Shaping an antibody against a Bifidobacterium XRE family regulator

The starting design is an antibody Fv that sits across several helices and an adjoining loop of its target, an XRE family transcriptional regulator from Bifidobacterium. Every structure and binding effect described here is computed, not measured.

Target sequence: MVNQESTTKQVANKIAAALEAAKRSVKWLSDQSGTPYVTLRRQLSGKASISIGQIAVYADCLRVEPMSMLPDSFIALADKEAA

Starting design: VH: EVQLVESGGGLVQPGGSLRLSCAASGFTFSNYDMNWVRQAPGKGLEWVGEIQAKLFDYTTHYAESVKGRFTISRDDSKNSLYLQMNSLKTEDTAVYYCARGDYVPIGYYDENYDDGPWGQGTTVTVSS VL: DIVMTQTPLSLSVTPGQPASISCKSSQSLLDSNGIIYLNWVLQKPGQSPQRLIYELSNRDSGVPDRFSGSGSGTDFTLKISRVEAEDVGVYYCMQDDGHWTFGQGTKLEIK

Co-folded model of the target and the binder:
């Protein structure tokens, strides 16, 4: 149903969207998060996985809720429990 | 229908300059890294360089054989890729192709993965 | 820099017979997601290059199933199960991680 490639791409898209909204570069996020630029570029291109810990760090750097960075399937489950 | 069309090739003397263009259509140009590849007469393919998507600050990389002489640029508003070639040498004689590179997401999916098109090429001849 | 080495550089095949082209990379092309960024590109006589295979083994749209790609992180093979006249041209392996690197090309001819 959900595979690693699709989930990785969704998280990458959400981080990229947050960077665009904040008007910050990938270089800036690399500097703020401590993630090497080459690693971050591969993550945002869908060529490397992004750990839960890294998602939390990126969300903190971008001043967004960590839950907003998660794949849609995670969000859909949370909505069902809240209902 | 993804299309890439190169133009601007011609005959030029050694030491001269030439600017190539590549017009893109049928895809979201700004979401892709873009590449130039060349092929000297009777030879294999040689990567010339890349320009990355806006997300990566349009960072460029060049083959050592052209570094310092060639400059890649793009205009996402015109769906266009450019190659400025200066200090041309006879060994730069080739057909030059533009080619689409890596997909780079910008807040949405572009799921068109079946297209890795190359343009038809434009010929650059450097001779005295 | 990654070096891509193809063998053979030239291949002459009787129609209907299989063909096999080898490519070796100087470094692994395997990423952390288990994807191998190895492509095969065909340039038919008088035409621009076209991609046949991406990410090791995936055929591009419209590529016949007689073409197959396989390999490991450094050793790759393109196989054509039954060569047809339309398959003539030069085949390149290409790495697609960082910058692009091509093999020398393998010219396929009909005997």
């Amino acid at each position: 149903m959900v595979n690693q490639e699709s989930t990785t791409k969704q998280v990458a898209n959400k981080i990229a969207a947050a960077l665009e909204a904040a008007k910050r570069s990938v270089k800036w996020l690399s500097d703020q998060s401590g993630t090497p630029y080459v690693t971050l570029r591969r993550q945002l291109s869908g060529k490397a996985s992004i750990s839960i810990g890294q998602i939390a760090v990126y969300a903190d750097c971008l001043r967004v809720e960590p839950m907003s960075m998660l794949p849609d399937s995670f969000i859909a489950l949370a909505d069902k429990e809240a209902a | 229908e993804v299309q890439l069309v190169e133009s601007g090739g011609g005959l030029v003397q050694p030491g001269g300059s030439l600017r190539l263009s590549c017009a893109a259509s049928g895809f979201t140009f700004s979401n892709y890294d873009m590449n130039w590849v060349r092929q000297a007469p009777g030879k294999g393919l040689e990567w010339v360089g890349e320009i990355q998507a806006k997300l990566f600050d349009y960072t460029t990389h060049y083959a050592e054989s052209v570094k310092g002489r060639f400059t890649i640029s793009r205009d996402d508003s015109k769906n266009s890729l450019y190659l400025q070639m200066n200090s041309l040498k006879t060994e730069d004689t080739a057909v030059y192709y533009c080619a689409r590179g890596d997909y780079v997401p910008i807040g949405y999916y572009d799921e068109n993965y079946d297209d890795g098109p190359w343009g038809q090429g434009t010929t650059v001849t450097v001779s005295s | 820099d990654i070096v891509m080495t193809q063998t053979p550089l030239s291949l002459s095949v009787t129609p209907g017979q299989p063909a096999s082209i080898s490519c070796k990379s100087s470094q692994s092309l395997l990423d952390s997601n288990g994807i191998i960024y190895l492509n095969w590109v065909l340039q038919k006589p008088g035409q621009s290059p076209q991609r046949l295979i991406y990410e090791l083994s995936n055929r591009d749209s419209g590529v016949p199933d007689r073409f197959s790609g396989s390999g490991s992180g450094t050793d790759f093979t393109l196989k054509i199960s039954r060569v047809e006249a339309e398959d003539v041209g030069v085949y390149y392996c290409m790495q697609d991680d960082g910058h692009w690197t091509f093999g020398q090309g393998t010219k396929l001819e009909i005997k």

HC and LC mark the antibody's heavy and light chains, each numbered sequentially. HC Leu55 and Phe56 cover target Ala16, Val26 and Arg41, while HC Asp33 and Gln52 make polar contacts with that arginine. HC Asp102 forms a salt bridge with target Lys47, as LC Asp97 does with target Arg42. Each variant is built on the best design so far and compared with it, and only improvements carry forward.

Q: Does HC Ile106Ala make the antibody bind better?

A: Yes, predicted binding goes up. The isoleucine only grazes target Glu20, and the alanine only grazes target Asn13. Elsewhere, LC Asp31 gains a salt bridge with target Arg42, so the smaller side chain may help indirectly. The swap is kept.

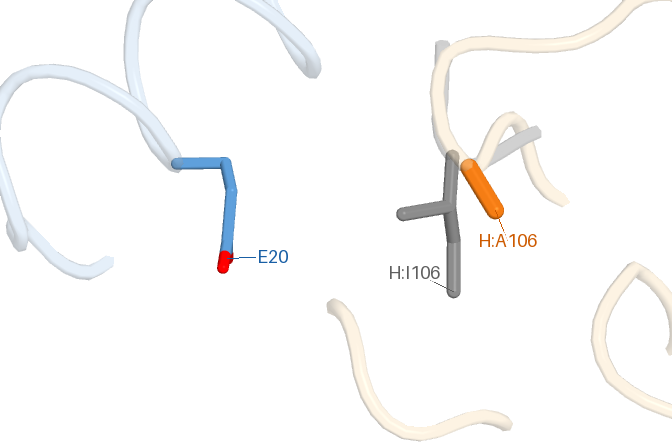
HC Ile106Ala near target Glu20, with the old side chain gray, the new one orange and the target blue. Only one of the repeated predictions is pictured each time, with dashes for its possible hydrogen bonds; some don't hold up in repeat predictions, and the text doesn't count them.

Q: Would HC Asp102Pro leave the antibody binding any differently?

A: Yes, it is predicted to bind more weakly. Proline still rests against target Lys47 but has no charge to pair with it, and the lost salt bridge is the likely cost.

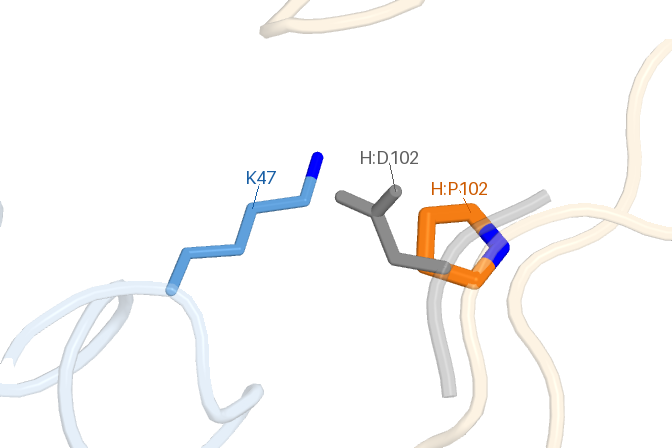
HC Asp102Pro beside target Lys47.

Q: HC Ala106Val/LC Asp97Val would impair recognition of the target. True?

A: True, predicted recognition suffers. HC Ala106 brushes target Asn13, and LC Asp97 pairs with target Arg42, which valine cannot do. The variant has no reliable modelled placement, and neither swap can be blamed alone.

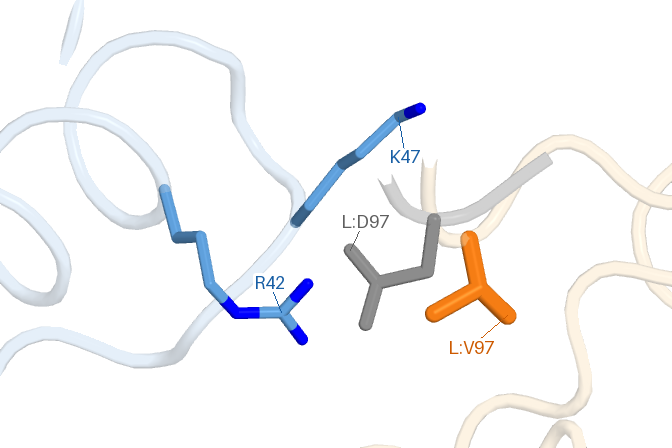
LC Asp97Val with target Arg42 and Lys47.

Q: Does HC Gly107Ile/Tyr108Gln improve binding?

A: No, computed binding is worse. Both original residues lightly touch target Asn13, and the glycine also skims target Ala16 and Ala17. Isoleucine might crowd that helix, but the variant's structure is too uncertain to tell.

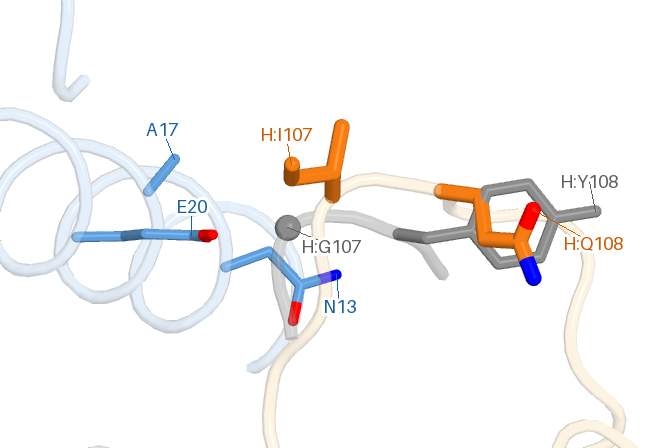
HC Gly107Ile/Tyr108Gln with target Asn13, Ala17 and Glu20.

Q: Would HC Leu55Trp change how well the antibody binds?

A: Yes, it is expected to bind far more weakly. Leucine nestles among target Ala16, Val26 and Leu44, whereas the tryptophan variant finds no convincing fit. This hydrophobic patch probably lacks room for so large a ring system.

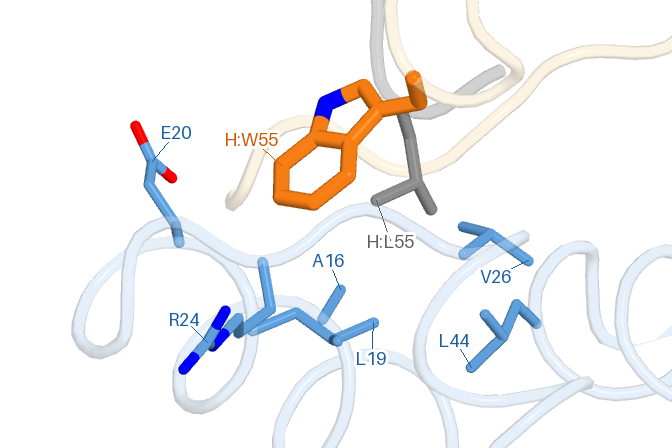
HC Leu55Trp amid target residues including Ala16, Val26 and Leu44.

Q: HC Tyr103Asp would impair recognition. True?

A: True, modelled recognition declines. Tyrosine lies against target Lys9 and hydrogen bonds to target Asn13. Aspartate is shorter and charged, but with no dependable structure for the variant, the cause stays open.

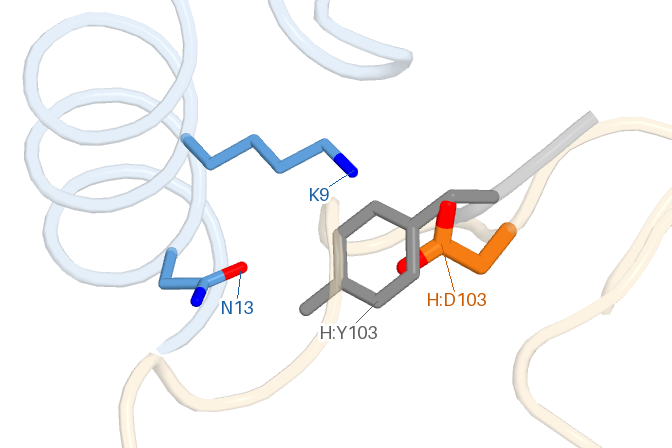
HC Tyr103Asp with target Lys9 and Asn13.

Q: Does LC Gly98Asp make the antibody bind better?

A: Yes, predicted binding rises. Glycine skims target Lys47, and aspartate makes no lasting contact, so the benefit appears indirect. Hydrogen bonds form from LC Ser32 to the backbone of target Ser49, from LC Asn33 to target Gln4, and from the LC Asp97 backbone to target Lys47. LC Asp31 loses its salt bridge with target Arg42. The swap is kept.

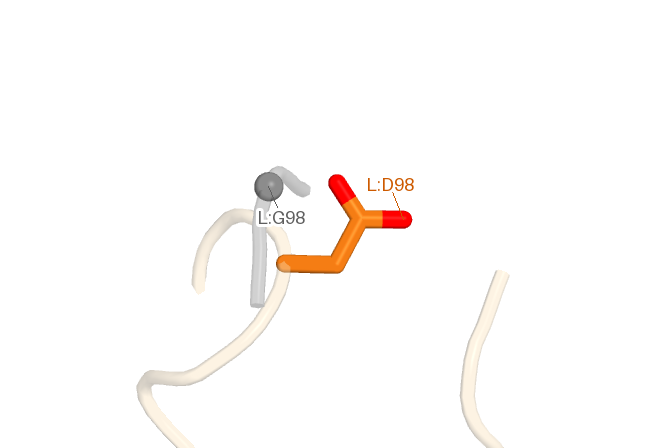
LC Gly98Asp, with no target residue close enough to draw.

Q: With LC Asp98 in place, would HC Asp102Pro alter binding?

A: Yes, computed binding is far weaker. The salt bridge with target Lys47 disappears, and proline holds no steady contact. The recently gained hydrogen bonds to target Gln4 and Lys47 also go, and HC Leu55 leaves target Leu44. Removing the charge, or stiffening the loop, seems to unsettle the wider interface.

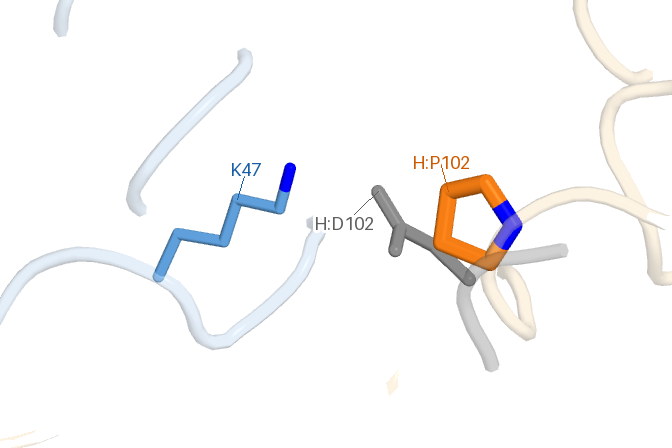
HC Asp102Pro with target Lys47.

Q: HC Gln52His/Tyr103Pro/Glu111Pro/Asp115Glu would impair recognition. True?

A: Not true; predicted recognition improves. HC His52 presses against target Arg41, which the glutamine by now hardly reaches. HC position 103 gives up a faint touch on target Ser45, while HC positions 111 and 115 have no stable contact before or after.

The antibody shifts, and target Tyr37 gains hydrogen bonds with HC Asp57 and the HC Phe56 backbone. The backbones of HC Ala106 and target Leu44 also bond. HC Leu55 loses its contact with target Leu44, and LC Asn33 its bond to target Gln4. All four swaps carry forward, and none can take sole credit.

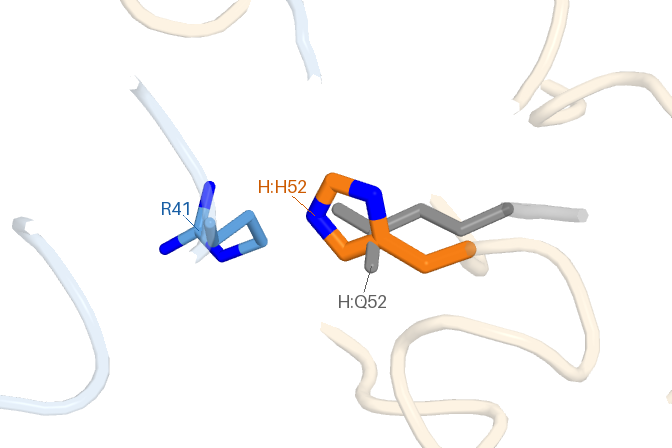
HC Gln52His beside target Arg41.

Q: Does HC His52Glu/LC Asp97Gln improve binding?

A: No, it is predicted to bind worse. Glutamate replaces histidine's packing with a salt bridge to target Arg41. Glutamine, however, loses the aspartate's salt bridge to target Arg42 and its backbone hydrogen bonds to target Arg42 and Lys47. The bonds to target Tyr37 go too, though LC Asn33 gains contact with target Ser49. The losses apparently outweigh the new charge pair.

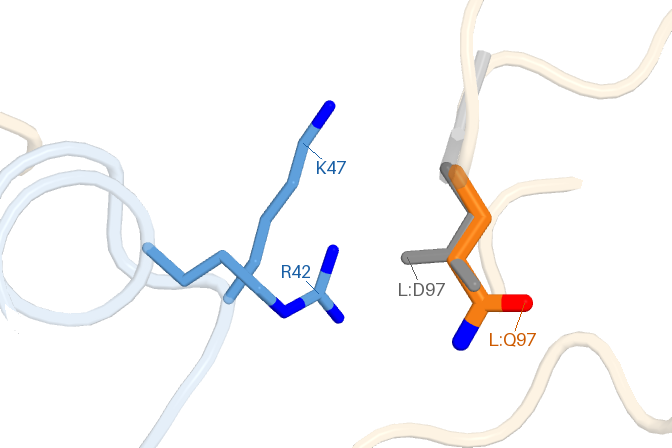
LC Asp97Gln with target Arg42 and Lys47.

Q: Would LC Asp97Val alone make any difference to binding?

A: Yes, modelled binding weakens. Valine only brushes target Arg42 and Lys47, without the salt bridge or backbone hydrogen bonds. This isolated swap suggests that the basic patch favors an acidic partner.

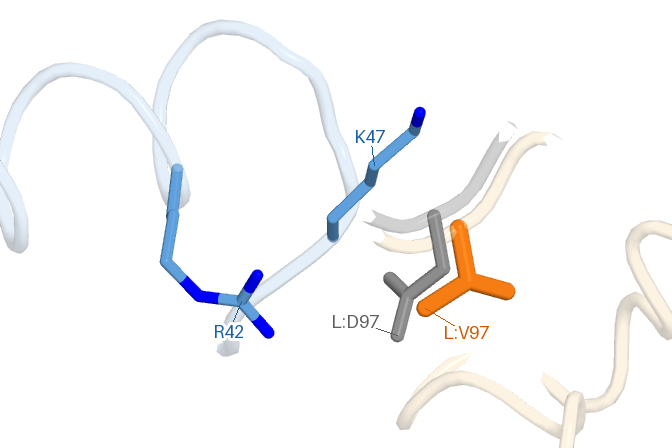
LC Asp97Val beside target Arg42 and Lys47.

Q: HC Gly116Ala would impair recognition. True?

A: Not true; predicted recognition stays about the same. Neither residue holds on to the target. HC Pro105 and Tyr108 gain packing against target Ala12 and Lys9, respectively, while HC Ala106 loses its contacts with target Leu44 and Ser45, and HC Gly107 its bond to target Asn13. These changes may cancel out, and the swap is not kept.

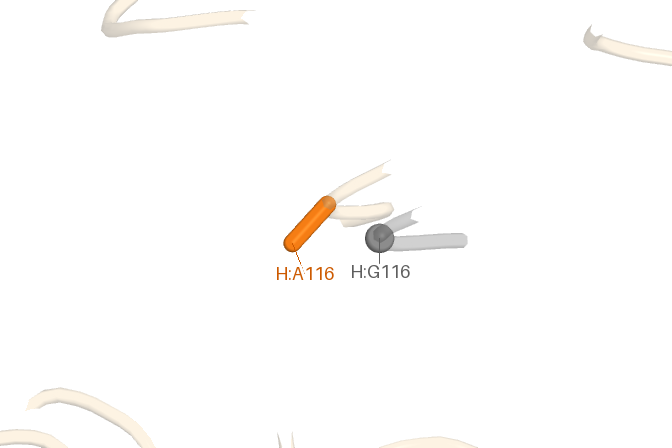
HC Gly116Ala, with no target residue near enough to show.

Q: Does HC Phe56His/Asp57Gln with LC Ser32Phe/Tyr37Thr make the antibody bind better?

A: No, computed binding is far worse. HC Phe56 normally covers target Val26, Arg41 and Leu44, and HC Asp57 bonds to target Tyr37 and the Lys27 backbone. LC Ser32 bonds to the backbone of target Ser49, and LC Tyr37 leans on target Lys47. The variant cannot be placed reliably, perhaps because hydrophobic and polar contacts are disturbed together.

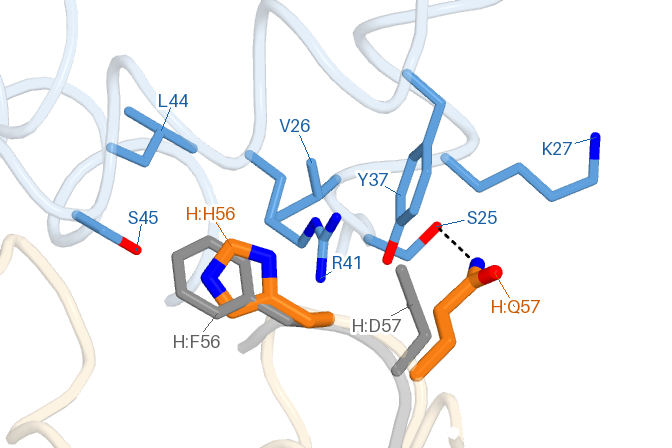
HC Phe56His/Asp57Gln with target residues including Val26, Lys27, Tyr37 and Arg41.

Q: Would HC His52Phe/Pro105Gly leave the antibody binding any differently?

A: Yes, it is expected to bind far more weakly. Phenylalanine preserves the packing against target Arg41, but glycine only skims target Asn13, Ala16 and Leu44, where proline sits snugly on the first two. The antibody shifts, trading hydrogen bonds with target Tyr37 and Leu44 for new contacts with target Lys9 and Asn13. Losing proline's rigid ring may matter, though this variant cannot separate the swaps.

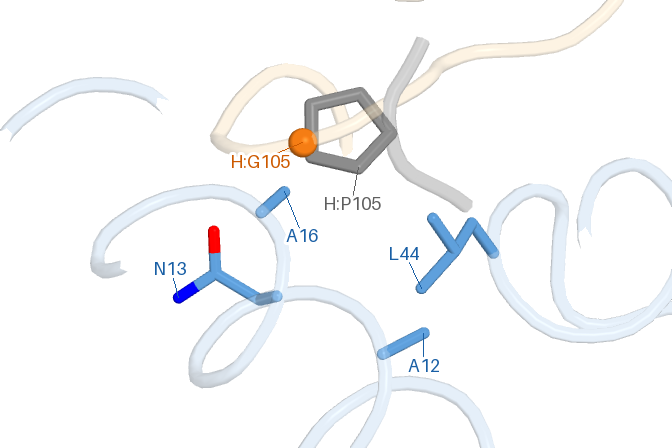
HC Pro105Gly with target Ala12, Asn13, Ala16 and Leu44.

Q: HC Leu55Ile would impair recognition. True?

A: True, predicted recognition falls. Leucine reaches target Ala16 and Val26, while isoleucine keeps only Ala16. Backbone hydrogen bonds to target Asn13 and Lys47 are lost elsewhere, despite new contacts with target Lys9 and Ser49. Together with the tryptophan result, this suggests that shape matters here as well as hydrophobicity.

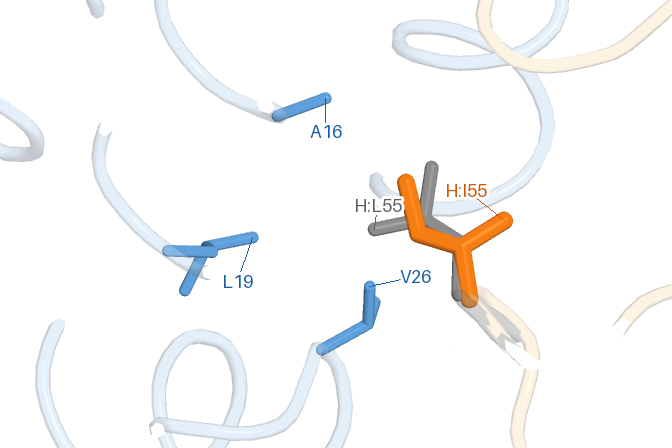
HC Leu55Ile with target Ala16, Leu19 and Val26.

Q: Does HC Phe56Trp/Ala106His with LC Ser32Asn/Asn33His improve binding?

A: No, modelled binding is far worse. HC Phe56 fits against target Val26, Arg41 and Leu44, and HC Ala106 against target Leu44 and Ser45. The original LC pair hydrogen bonds to target Thr8 and the backbones of target Gly46 and Ser49. Every swap adds bulk, so crowding is plausible, but no trustworthy structure emerges to show it.

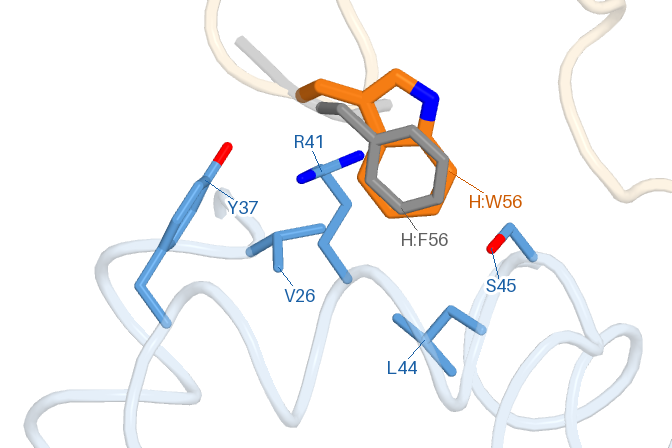
HC Phe56Trp with target Val26, Tyr37, Arg41, Leu44 and Ser45.

Q: Would HC Pro105Leu change how well the antibody binds?

A: Yes, predicted binding is far weaker. Although larger, leucine makes only glancing contact with target Asn13 and Ala16, where proline packs closely. The HC Gly107 backbone also loses its bond to target Asn13. Proline probably sets a loop shape that neither leucine nor glycine maintains.

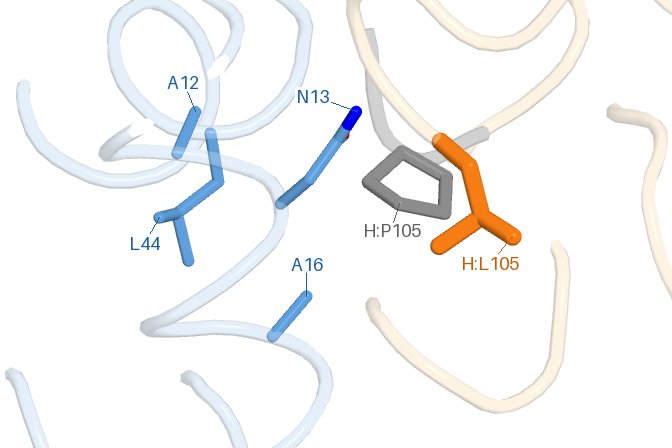
HC Pro105Leu with target Ala12, Asn13, Ala16 and Leu44.

Q: HC Thr59Tyr/LC Tyr37Asp would impair recognition. True?

A: Not true; recognition is predicted to improve. HC Tyr59 lies against target Tyr37, which threonine scarcely reaches. LC Asp37 only brushes target Lys47, giving up the old tyrosine's packing. The new aromatic contact may help, as may an acid near the lysine, but their shares are unknown. Both swaps are kept.

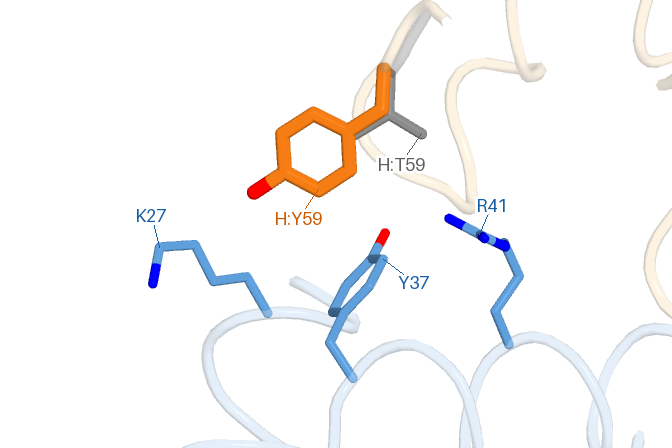
HC Thr59Tyr with target Lys27, Tyr37 and Arg41.

That variant is the best design overall, with far better predicted binding than the start and a confidently modelled interface. It carries HC Gln52His/Thr59Tyr/Tyr103Pro/Ile106Ala/Glu111Pro/Asp115Glu and LC Tyr37Asp/Gly98Asp.

Final design: VH: EVQLVESGGGLVQPGGSLRLSCAASGFTFSNYDMNWVRQAPGKGLEWVGEIHAKLFDYYTHYAESVKGRFTISRDDSKNSLYLQMNSLKTEDTAVYYCARGDPVPAGYYDPNYDEGPWGQGTTVTVSS VL: DIVMTQTPLSLSVTPGQPASISCKSSQSLLDSNGIIDLNWVLQKPGQSPQRLIYELSNRDSGVPDRFSGSGSGTDFTLKISRVEAEDVGVYYCMQDDDHWTFGQGTKLEIK

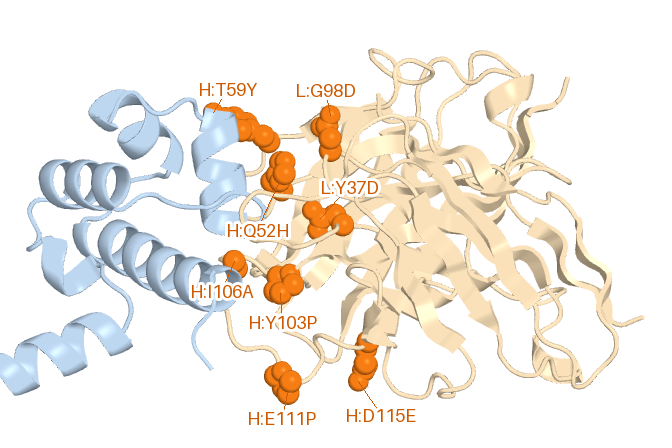
The whole final complex, with the target pale blue, the antibody pale orange and side chains that differ from the start as orange spheres.

Against this target, the predictions favor closely fitted hydrophobic side chains: HC Leu55 on target Ala16 and Val26, and HC Phe56 across target Val26, Arg41 and Leu44. They favor rigid HC Pro105 followed by small HC Ala106 and Gly107, whose backbones bond to target Leu44 and Asn13. They also favor aspartate at LC 97 for target Arg42, at LC 98 for an apparently indirect benefit, and at HC 102, although its salt bridge to target Lys47 is absent from the final model.

Support for the remaining positions comes only from combined swaps. It points to HC His52 on target Arg41, HC Asp57 and Tyr59 around target Tyr37, and small polar LC Ser32 and Asn33 along the target loop from Gly46 to Ser49. The predictions argue against enlarging or rebranching HC Leu55, replacing HC Pro105, removing the acid at LC 97, and putting proline at HC 102 or aspartate at HC 103. They also discourage adding bulk at several close contacts at once.